# Variants of an antibody Fv against UPF0223 protein SZO_10560

The target is UPF0223 protein SZO_10560 from Streptococcus equi subsp. zooepidemicus.

Target sequence: MSDHYHYPLDVSWSTEEITSVLHFLNQVELAYEAKVGAEELLKSYAAYKEIVRSKSQEKQIDREFQQASGYSTYQAVKKAREIEKGFFSLGR

Starting Fv, with VH and VL each numbered sequentially: VH: EVQLVQSGAEVKKPGSSVKVSCKASGYTFSKSAISWVRQAPGQGLEWMGEILIKYGVTYYAQKFQGRVTITADESTSTAYMELSSLRSEDTAVYYCARVYGFMSGLAYWGQGTLVTVSS VL: NFMLTQPHSVSESPGKTVTISCTRSSGSILVSVIQWYQQRPGSAPTTVIYRNDRRPSGVPDRFSGSIDSSSNSASLTISGLKTEDEADYYCQSFDIKLFRIVFGGGTKLTVL

Backbone model:
Amino acid sequence: MSDHYHYPLDVSWSTEEITSVLHFLNQVELAYEAKVGAEELLKSYAAYKEIVRSKSQEKQIDREFQQASGYSTYQAVKKAREIEKGFFSLGR
Amino acid sequence: EVQLVQSGAEVKKPGSSVKVSCKASGYTFSKSAISWVRQAPGQGLEWMGEILIKYGVTYYAQKFQGRVTITADESTSTAYMELSSLRSEDTAVYYCARVYGFMSGLAYWGQGTLVTVSS
Amino acid sequence: NFMLTQPHSVSESPGKTVTISCTRSSGSILVSVIQWYQQRPGSAPTTVIYRNDRRPSGVPDRFSGSIDSSSNSASLTISGLKTEDEADYYCQSFDIKLFRIVFGGGTKLTVL
């Protein structure tokens, strides 16, 4: 197994908030590692945005997550919006 | 190198509790999650729960909710699993494992701890 | 929620190829990330496949993983079977709805 990565979470978040953010990041991981449903990804993104409200915080999390995992939350959401329904992959 | 070393085998009576330790070395303990998995004799693998050590967040399988407590001590790089109200069907080998990512793969496994529950 | 179903046992001769299936009961296998573990008697499990089709360092390339959408299943394929491959094999994935790790029931591989 190659290097493990950690998630760019906030220690001040409640368990429920961490769980919602992890749900979204898991959908992004699916987009790269397998396939992901566009509707489900967008639903999880909406919940994520209720927690990560500022654009600057969102950009920071995307940058940190991409540095750690190689996966872009921005690209995953963009593709999901283009498709709206059905499954897609961003490749591995 | 990454190692997970568990505490020794235990023999317990029904109704008591057991606390299994899992000492990690070879990586930054707080940056990985630890999962606990058990295996009854001749049976398959059964996930019990997981701790996100840095955040103090735990997730438990519904079957064990209310009986299992998973904790970690960052100062000793040790995770713990405590199972209460033991029954004979809790006789199993208990494993800790370092999680790849979040609830993805279970990479480095401990050697296992046999817990025997008998009257 | 979903379950992962494996055959209880499979057997095959040395040098041959065996495939162990892992069928997802609800929802699509396409959105699953599957790991495979080998467990020899008296030992802790070890990973032979992660992220559907990747091998950890030290795992021979005769082990491979695949996904089949038509049967809604993942498969572990072991070619060039050796007697040392005799073990129990488990598939595993993550159930996001219940925030839990799901294991298949395990498959005993006998090499005759």

All structures and effects on binding described here are computed predictions, not measurements.

## VL F94Y

VL F94, in CDR-L3, rests against target N26. In the presence of F94Y, predicted binding is diminished, and the starting Fv remains the working design. The tyrosine only grazes target N26 and L30, suggesting that its hydroxyl fits poorly against this helix.

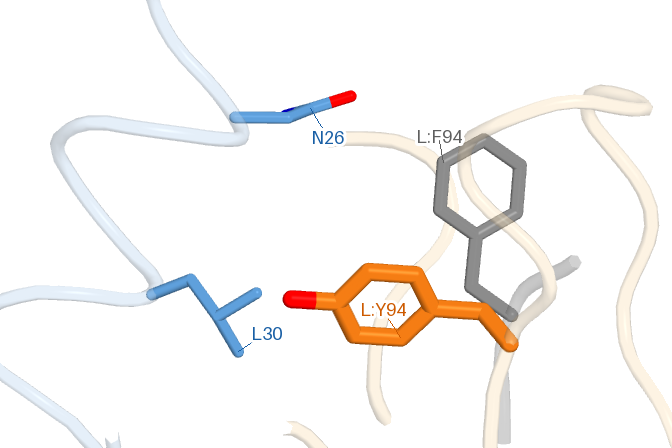
VL F94Y beside target N26 and L30, with the old side chain gray, the new one orange and target residues blue. The close-ups each come from a single predicted structure, whose polar contacts are dashed; some don't hold up in repeat predictions, and the text doesn't count them.

## VH K54Y + VL V31R + VL F94L + VL I96N

VH K54 has no steady partner, while VL V31 touches target V36 and F87, VL F94 target N26, and VL I96 target H23 and N26. In this variant, modelled recognition is poorer than in the working design. VH Y54 reaches target H6 and V11, VL R31 pairs with target E40, and VL N96 hydrogen-bonds to target N26, which VL L94 scarcely meets. Lost CDR-L3 packing may outweigh these gains, though no swap is isolated.

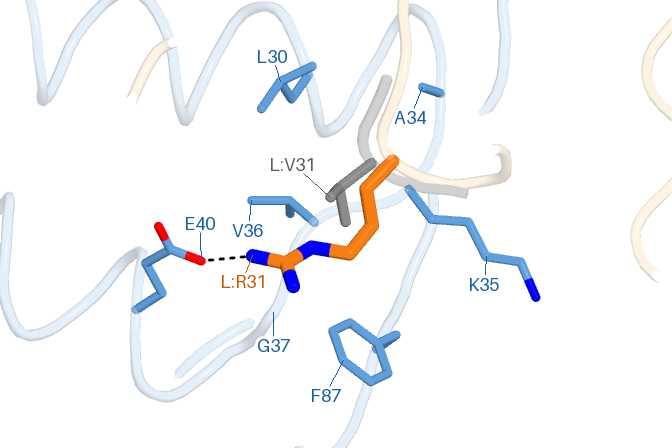
VL V31R near target K35, V36, E40 and F87.

## VH Y59L

VH Y59, in CDR-H2, hydrogen-bonds to target T19. As far as predicted binding goes, Y59L is neutral and is not kept. Leucine cannot form that bond, but new bonds elsewhere to target H4 may compensate.

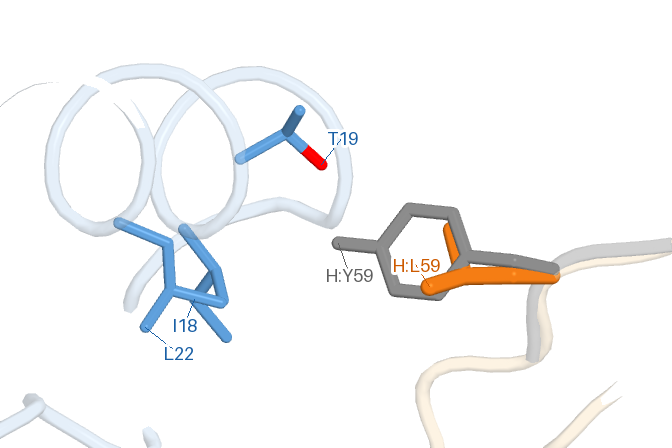
VH Y59L beside target I18, T19 and L22.

## VL I96Y

VL I96 lies against target H23 and N26. After I96Y, the Fv is expected to bind as before, so isoleucine stays. Tyrosine covers target N26 and L30 and bonds through its backbone to H23, apparently an equivalent fit.

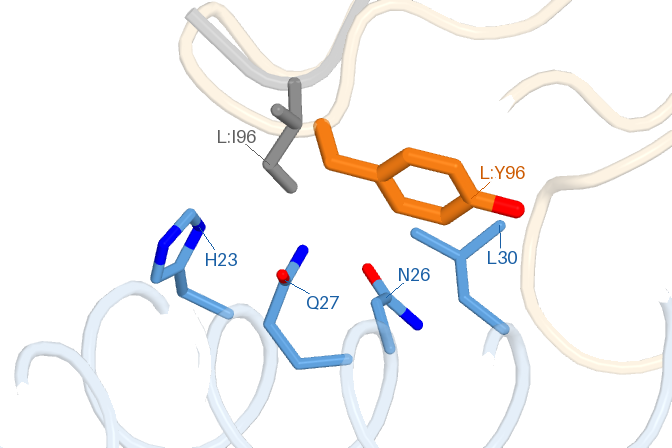
VL I96Y beside target H23, N26, Q27 and L30.

## VH K31S + VH M103R + VL L30E + VL K97D

VH K31 grazes target H6, and VL L30 meets target K35 through packing and a backbone hydrogen bond. VH M103 and VL K97 lack steady partners. With these swaps, predicted binding is enhanced, and this becomes the working design.

VL E30 keeps the backbone bond and adds a salt bridge to target K35, while VL D97 hydrogen-bonds to target H23. VH S31 engages target H4 and H6, and VH R103 only brushes target N26. Carboxylates plausibly suit the target's lysine and histidine, but the gain belongs to the group.

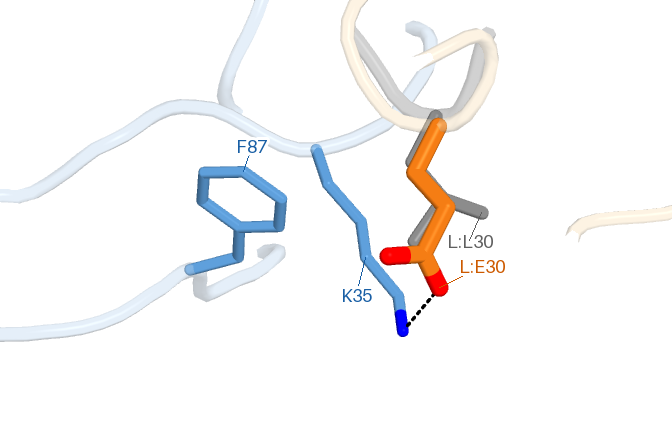
VL L30E beside target K35 and F87.

## VH R103E

VH R103, in CDR-H3, sits at the edge of target N26. In the R103E variant, modelled recognition is probably poorer, and arginine stays. The glutamate lies near target E29, so charge repulsion is a likely cause.

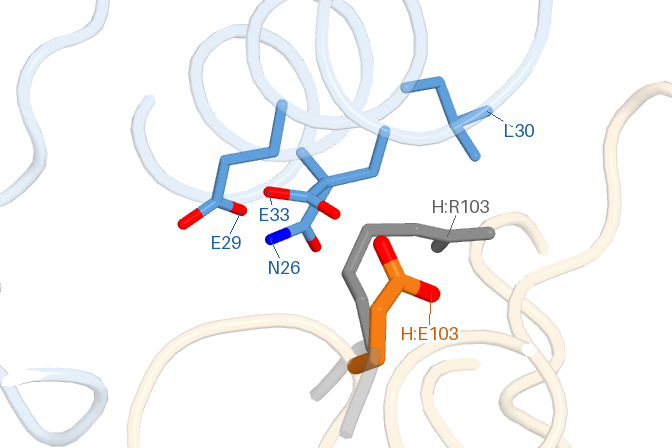
VH R103E near target N26, E29, L30 and E33.

## VH R103N

The same arginine, lightly touching target N26, now becomes asparagine. For predicted binding, R103N is neutral and is not adopted. The amide hydrogen-bonds to target E33, suggesting that this acidic patch does not require a positive partner.

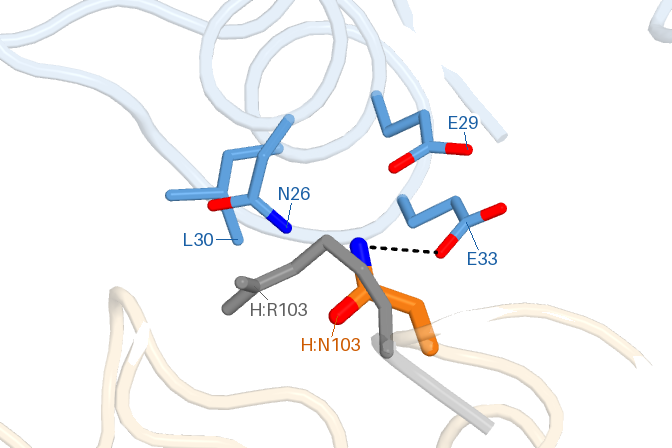
VH R103N near target N26, E29, L30 and E33.

## VH I34L + VL F99R

VH I34 makes no steady target contact, whereas VL F99 lies on target T19, L22 and H23. After both swaps, the Fv is predicted to bind slightly tighter, and both are carried forward. VL R99 still covers target T19 and L22 and adds a hydrogen bond to N26. Its long stem and polar tip may explain the gain, though an indirect effect of VH L34 cannot be excluded.

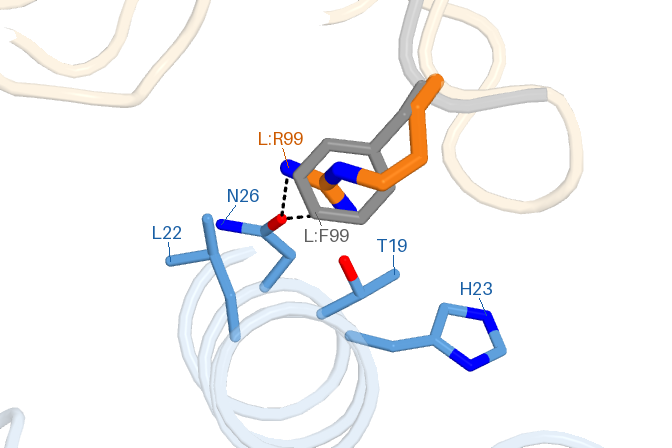
VL F99R beside target T19, L22, H23 and N26.

## VH A107G

VH A107, in CDR-H3, skims target M1. In the presence of A107G, computed binding appears unaffected, and alanine stays. Glycine makes the same faint contact, so the methyl group probably contributes little.

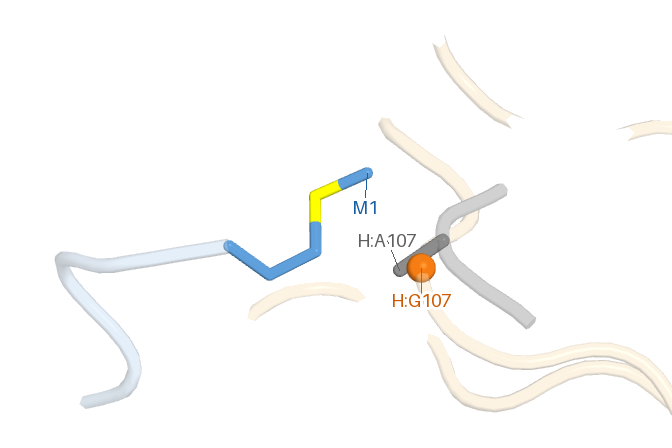
VH A107G beside target M1.

## VH S31Q

VH S31, in CDR-H1, now only brushes target H6. In the S31Q variant, predicted recognition equals that of the working design, which stands. Glutamine lies against target H4 and bonds to its backbone; the contacts do not explain why this brings no benefit.

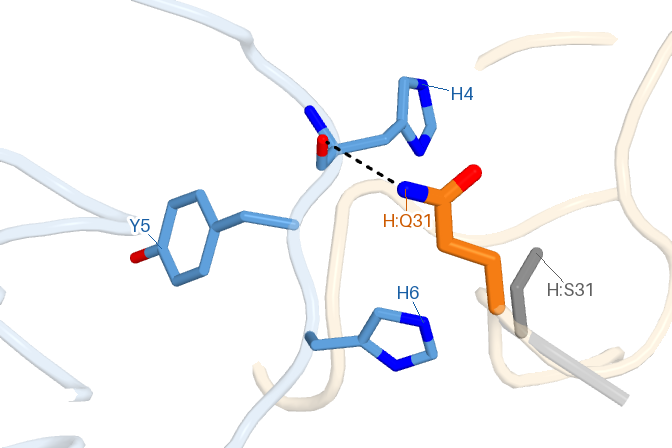
VH S31Q beside target H4, Y5 and H6.

## VH A107G + VL R99Y

VH A107 grazes target M1, while VL R99 contacts target T19, L22 and N26. As far as modelled binding goes, the pair is neutral and is not kept. VH G107 skims target H4, and VL Y99 retains only target L22. New VH hydrogen bonds to the target backbone may offset the loss.

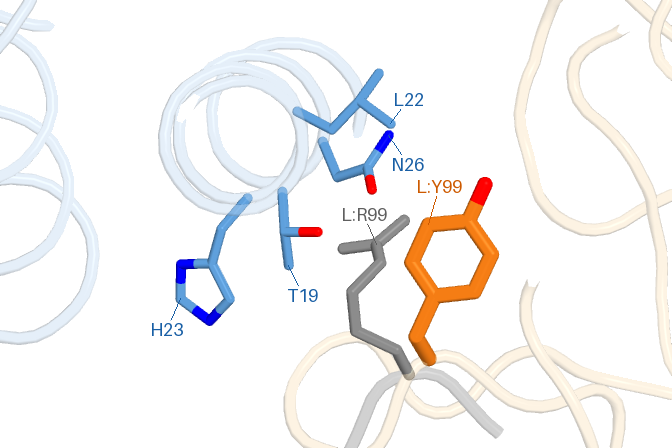
VL R99Y beside target T19, L22, H23 and N26.

## VH Y55R

VH Y55, in CDR-H2, nestles among target L9, D10, V11 and I18. After Y55R, the Fv is expected to bind as before, and tyrosine stays. Arginine still touches target V11 and I18 and bonds to the backbone of D10, V11 and W13, apparently trading ring packing for polar contacts.

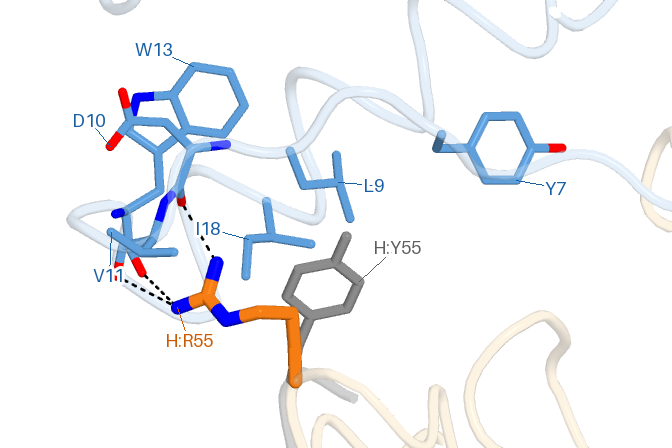
VH Y55R among target L9, D10, V11, W13 and I18.

## VL S28F + VL R54E

VL S28 rests on target F87, and VL R54 just reaches target D3. With both swaps, predicted binding is unaffected, and neither is retained. VL F28 also meets target F87, while VL E54 grazes target R92, so the added bulk and reversed charge seem to find little use.

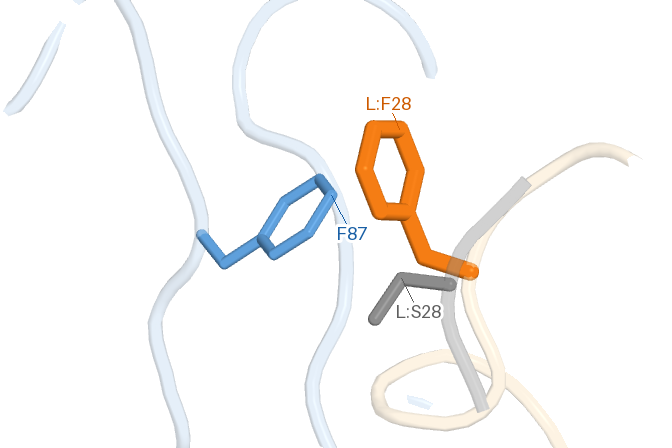
VL S28F beside target F87.

## VH R103M

In the working design, VH R103 now forms salt bridges with target E29 and E33. In the R103M variant, modelled recognition is slightly improved, and this return to the starting residue is carried forward. Methionine lies against target N26 and L30 and bonds through its backbone to Y7, while VH F102 gains target E29 and Y71. Nonpolar packing may be worth a little more here than salt bridges, which carry a desolvation cost.

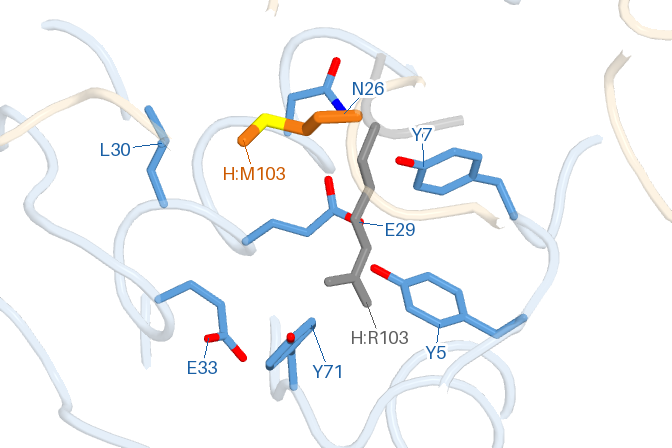
VH R103M among target Y7, N26, E29, L30, E33 and Y71.

## VH V57N

VH V57, in CDR-H2, touches target T15. For predicted binding, V57N is neutral, and valine stays. Asparagine adds a bond to the backbone of target T15 and reaches I18, but contacts lost elsewhere may cancel this.

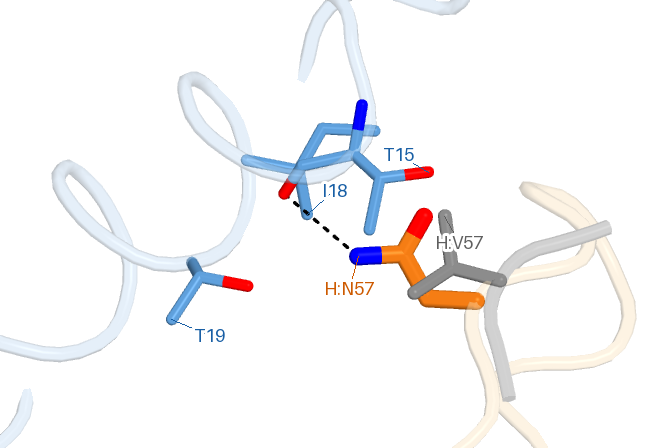
VH V57N beside target T15, I18 and T19.

## VL S32T + VL F94L + VL I96N + VL R99F

VL S32 and F94 graze target A34 and N26, respectively. VL I96 covers target H23, N26 and L30, and VL R99 contacts target T19, L22 and N26. After these swaps, the Fv is predicted to bind more loosely, so the working design stands.

VL T32 and L94 remain marginal. VL N96 exchanges packing for hydrogen bonds to target H23 and N26, while VL F99 lacks arginine's bond to target N26. The earlier poorer combination also contains VL F94L + I96N, which casts suspicion on that pair without isolating it.

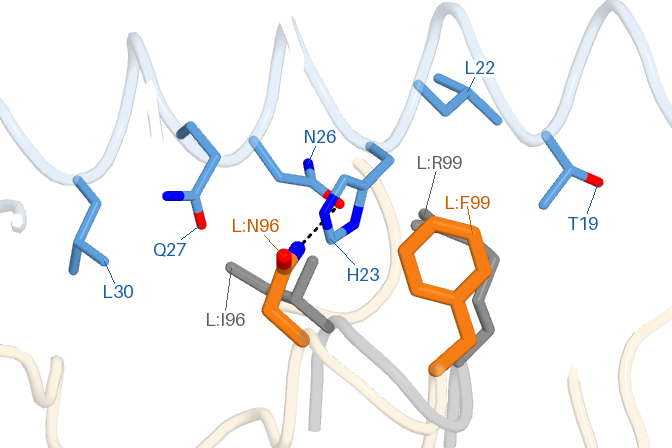
VL R99F + I96N beside target T19, L22, H23, N26 and L30.

## VL E30Q + VL S32M + VL R54N + VL I96T

VL E30 forms a salt bridge with target K35, as VL R54 does with target D3 and E33. VL S32 skims target A34, and VL I96 covers target H23, N26 and L30. With these swaps, computed binding appears unaffected, and none is kept.

VL Q30 hydrogen-bonds to target K35, VL M32 stays peripheral, and VL T96 rests on target N26 while bonding to H23 and Q27. VL N54 loses the salt bridges but also removes a positive charge near target R92, perhaps an even trade.

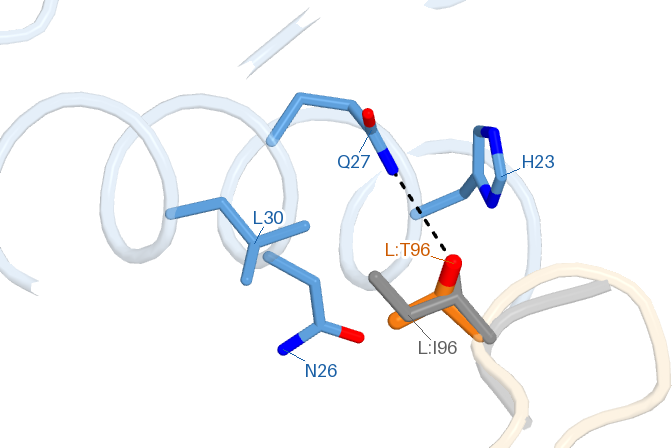
VL I96T beside target H23, N26, Q27 and L30.

## VH S32Y + VH Y108W

VH S32 and Y108 lightly touch target H4 and M1, respectively. In this variant, predicted recognition matches that of the working design, which is retained. Both new rings meet target H4, and VH Y32 also reaches target Y5. The loss of VL bonds to target R92 may balance this.

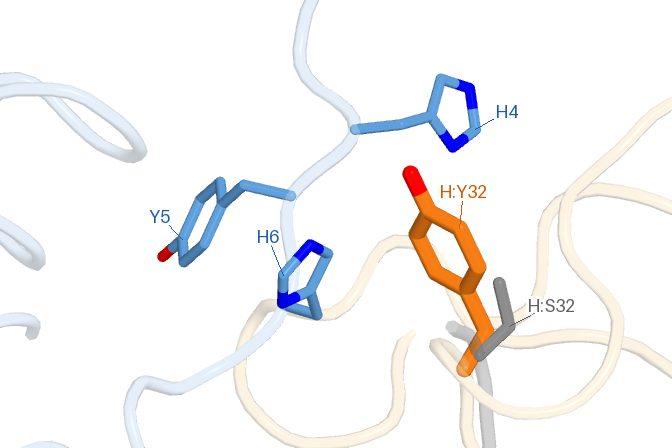
VH S32Y beside target H4, Y5 and H6.

## VH M103F + VL V31L + VL D53W + VL R54K

VH M103 contacts target Y7, N26 and L30, and VL V31 target K35 and F87. VL D53 pairs with target R92, and VL R54 with target D3 and E33. As far as modelled binding goes, the combination is neutral and is not adopted.

VH F103 covers target E29, L30 and E33, and VL L31 adds target V36. VL W53 has no steady partner, and VL K54 meets target M1. The new packing may make up for the lost salt bridges.

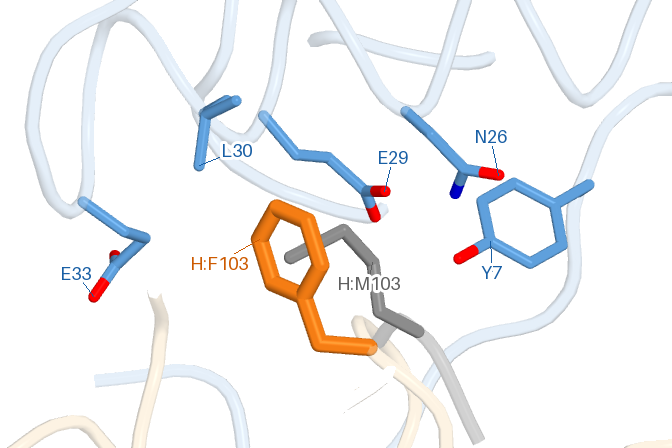
VH M103F among target Y7, N26, E29, L30 and E33.

## VH K31S + VH I34L + VL L30E + VL K97D + VL F99R

The best design overall is the one reached with VH R103M. It differs from the start by these five swaps and is predicted to bind far better, with a confidently modelled interface.

Final sequence: VH: EVQLVQSGAEVKKPGSSVKVSCKASGYTFSSSALSWVRQAPGQGLEWMGEILIKYGVTYYAQKFQGRVTITADESTSTAYMELSSLRSEDTAVYYCARVYGFMSGLAYWGQGTLVTVSS VL: NFMLTQPHSVSESPGKTVTISCTRSSGSIEVSVIQWYQQRPGSAPTTVIYRNDRRPSGVPDRFSGSIDSSSNSASLTISGLKTEDEADYYCQSFDIDLRRIVFGGGTKLTVL

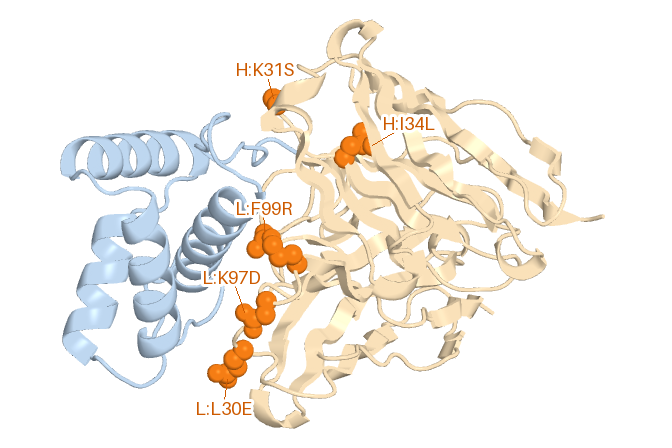
The whole final complex, with the target pale blue, the binder pale orange and side chains that differ from the start as orange spheres.

## What the target wants from a binder

Along the target helix from T19 to L30, the predictions favor packing supplemented by hydrogen bonds. This means phenylalanine at VL 94 and a side chain at VL 96 that rests on target N26, whether isoleucine, tyrosine or, in combination, threonine. Aspartate at VL 97 and arginine at VL 99 supply hydrogen bonds, and glutamate at VL 30 complements target K35, although each is supported only as part of a group.

At VH 103, methionine is slightly preferred to arginine. VH F102 and Y55 provide broad aromatic contact, though arginine serves equally at VH 55. Extra contacts around target H4 bring no predicted gain on their own.

The predictions argue against tyrosine at VL 94, combinations containing VL F94L + I96N and, less certainly, a negative charge at VH 103 beside target E29.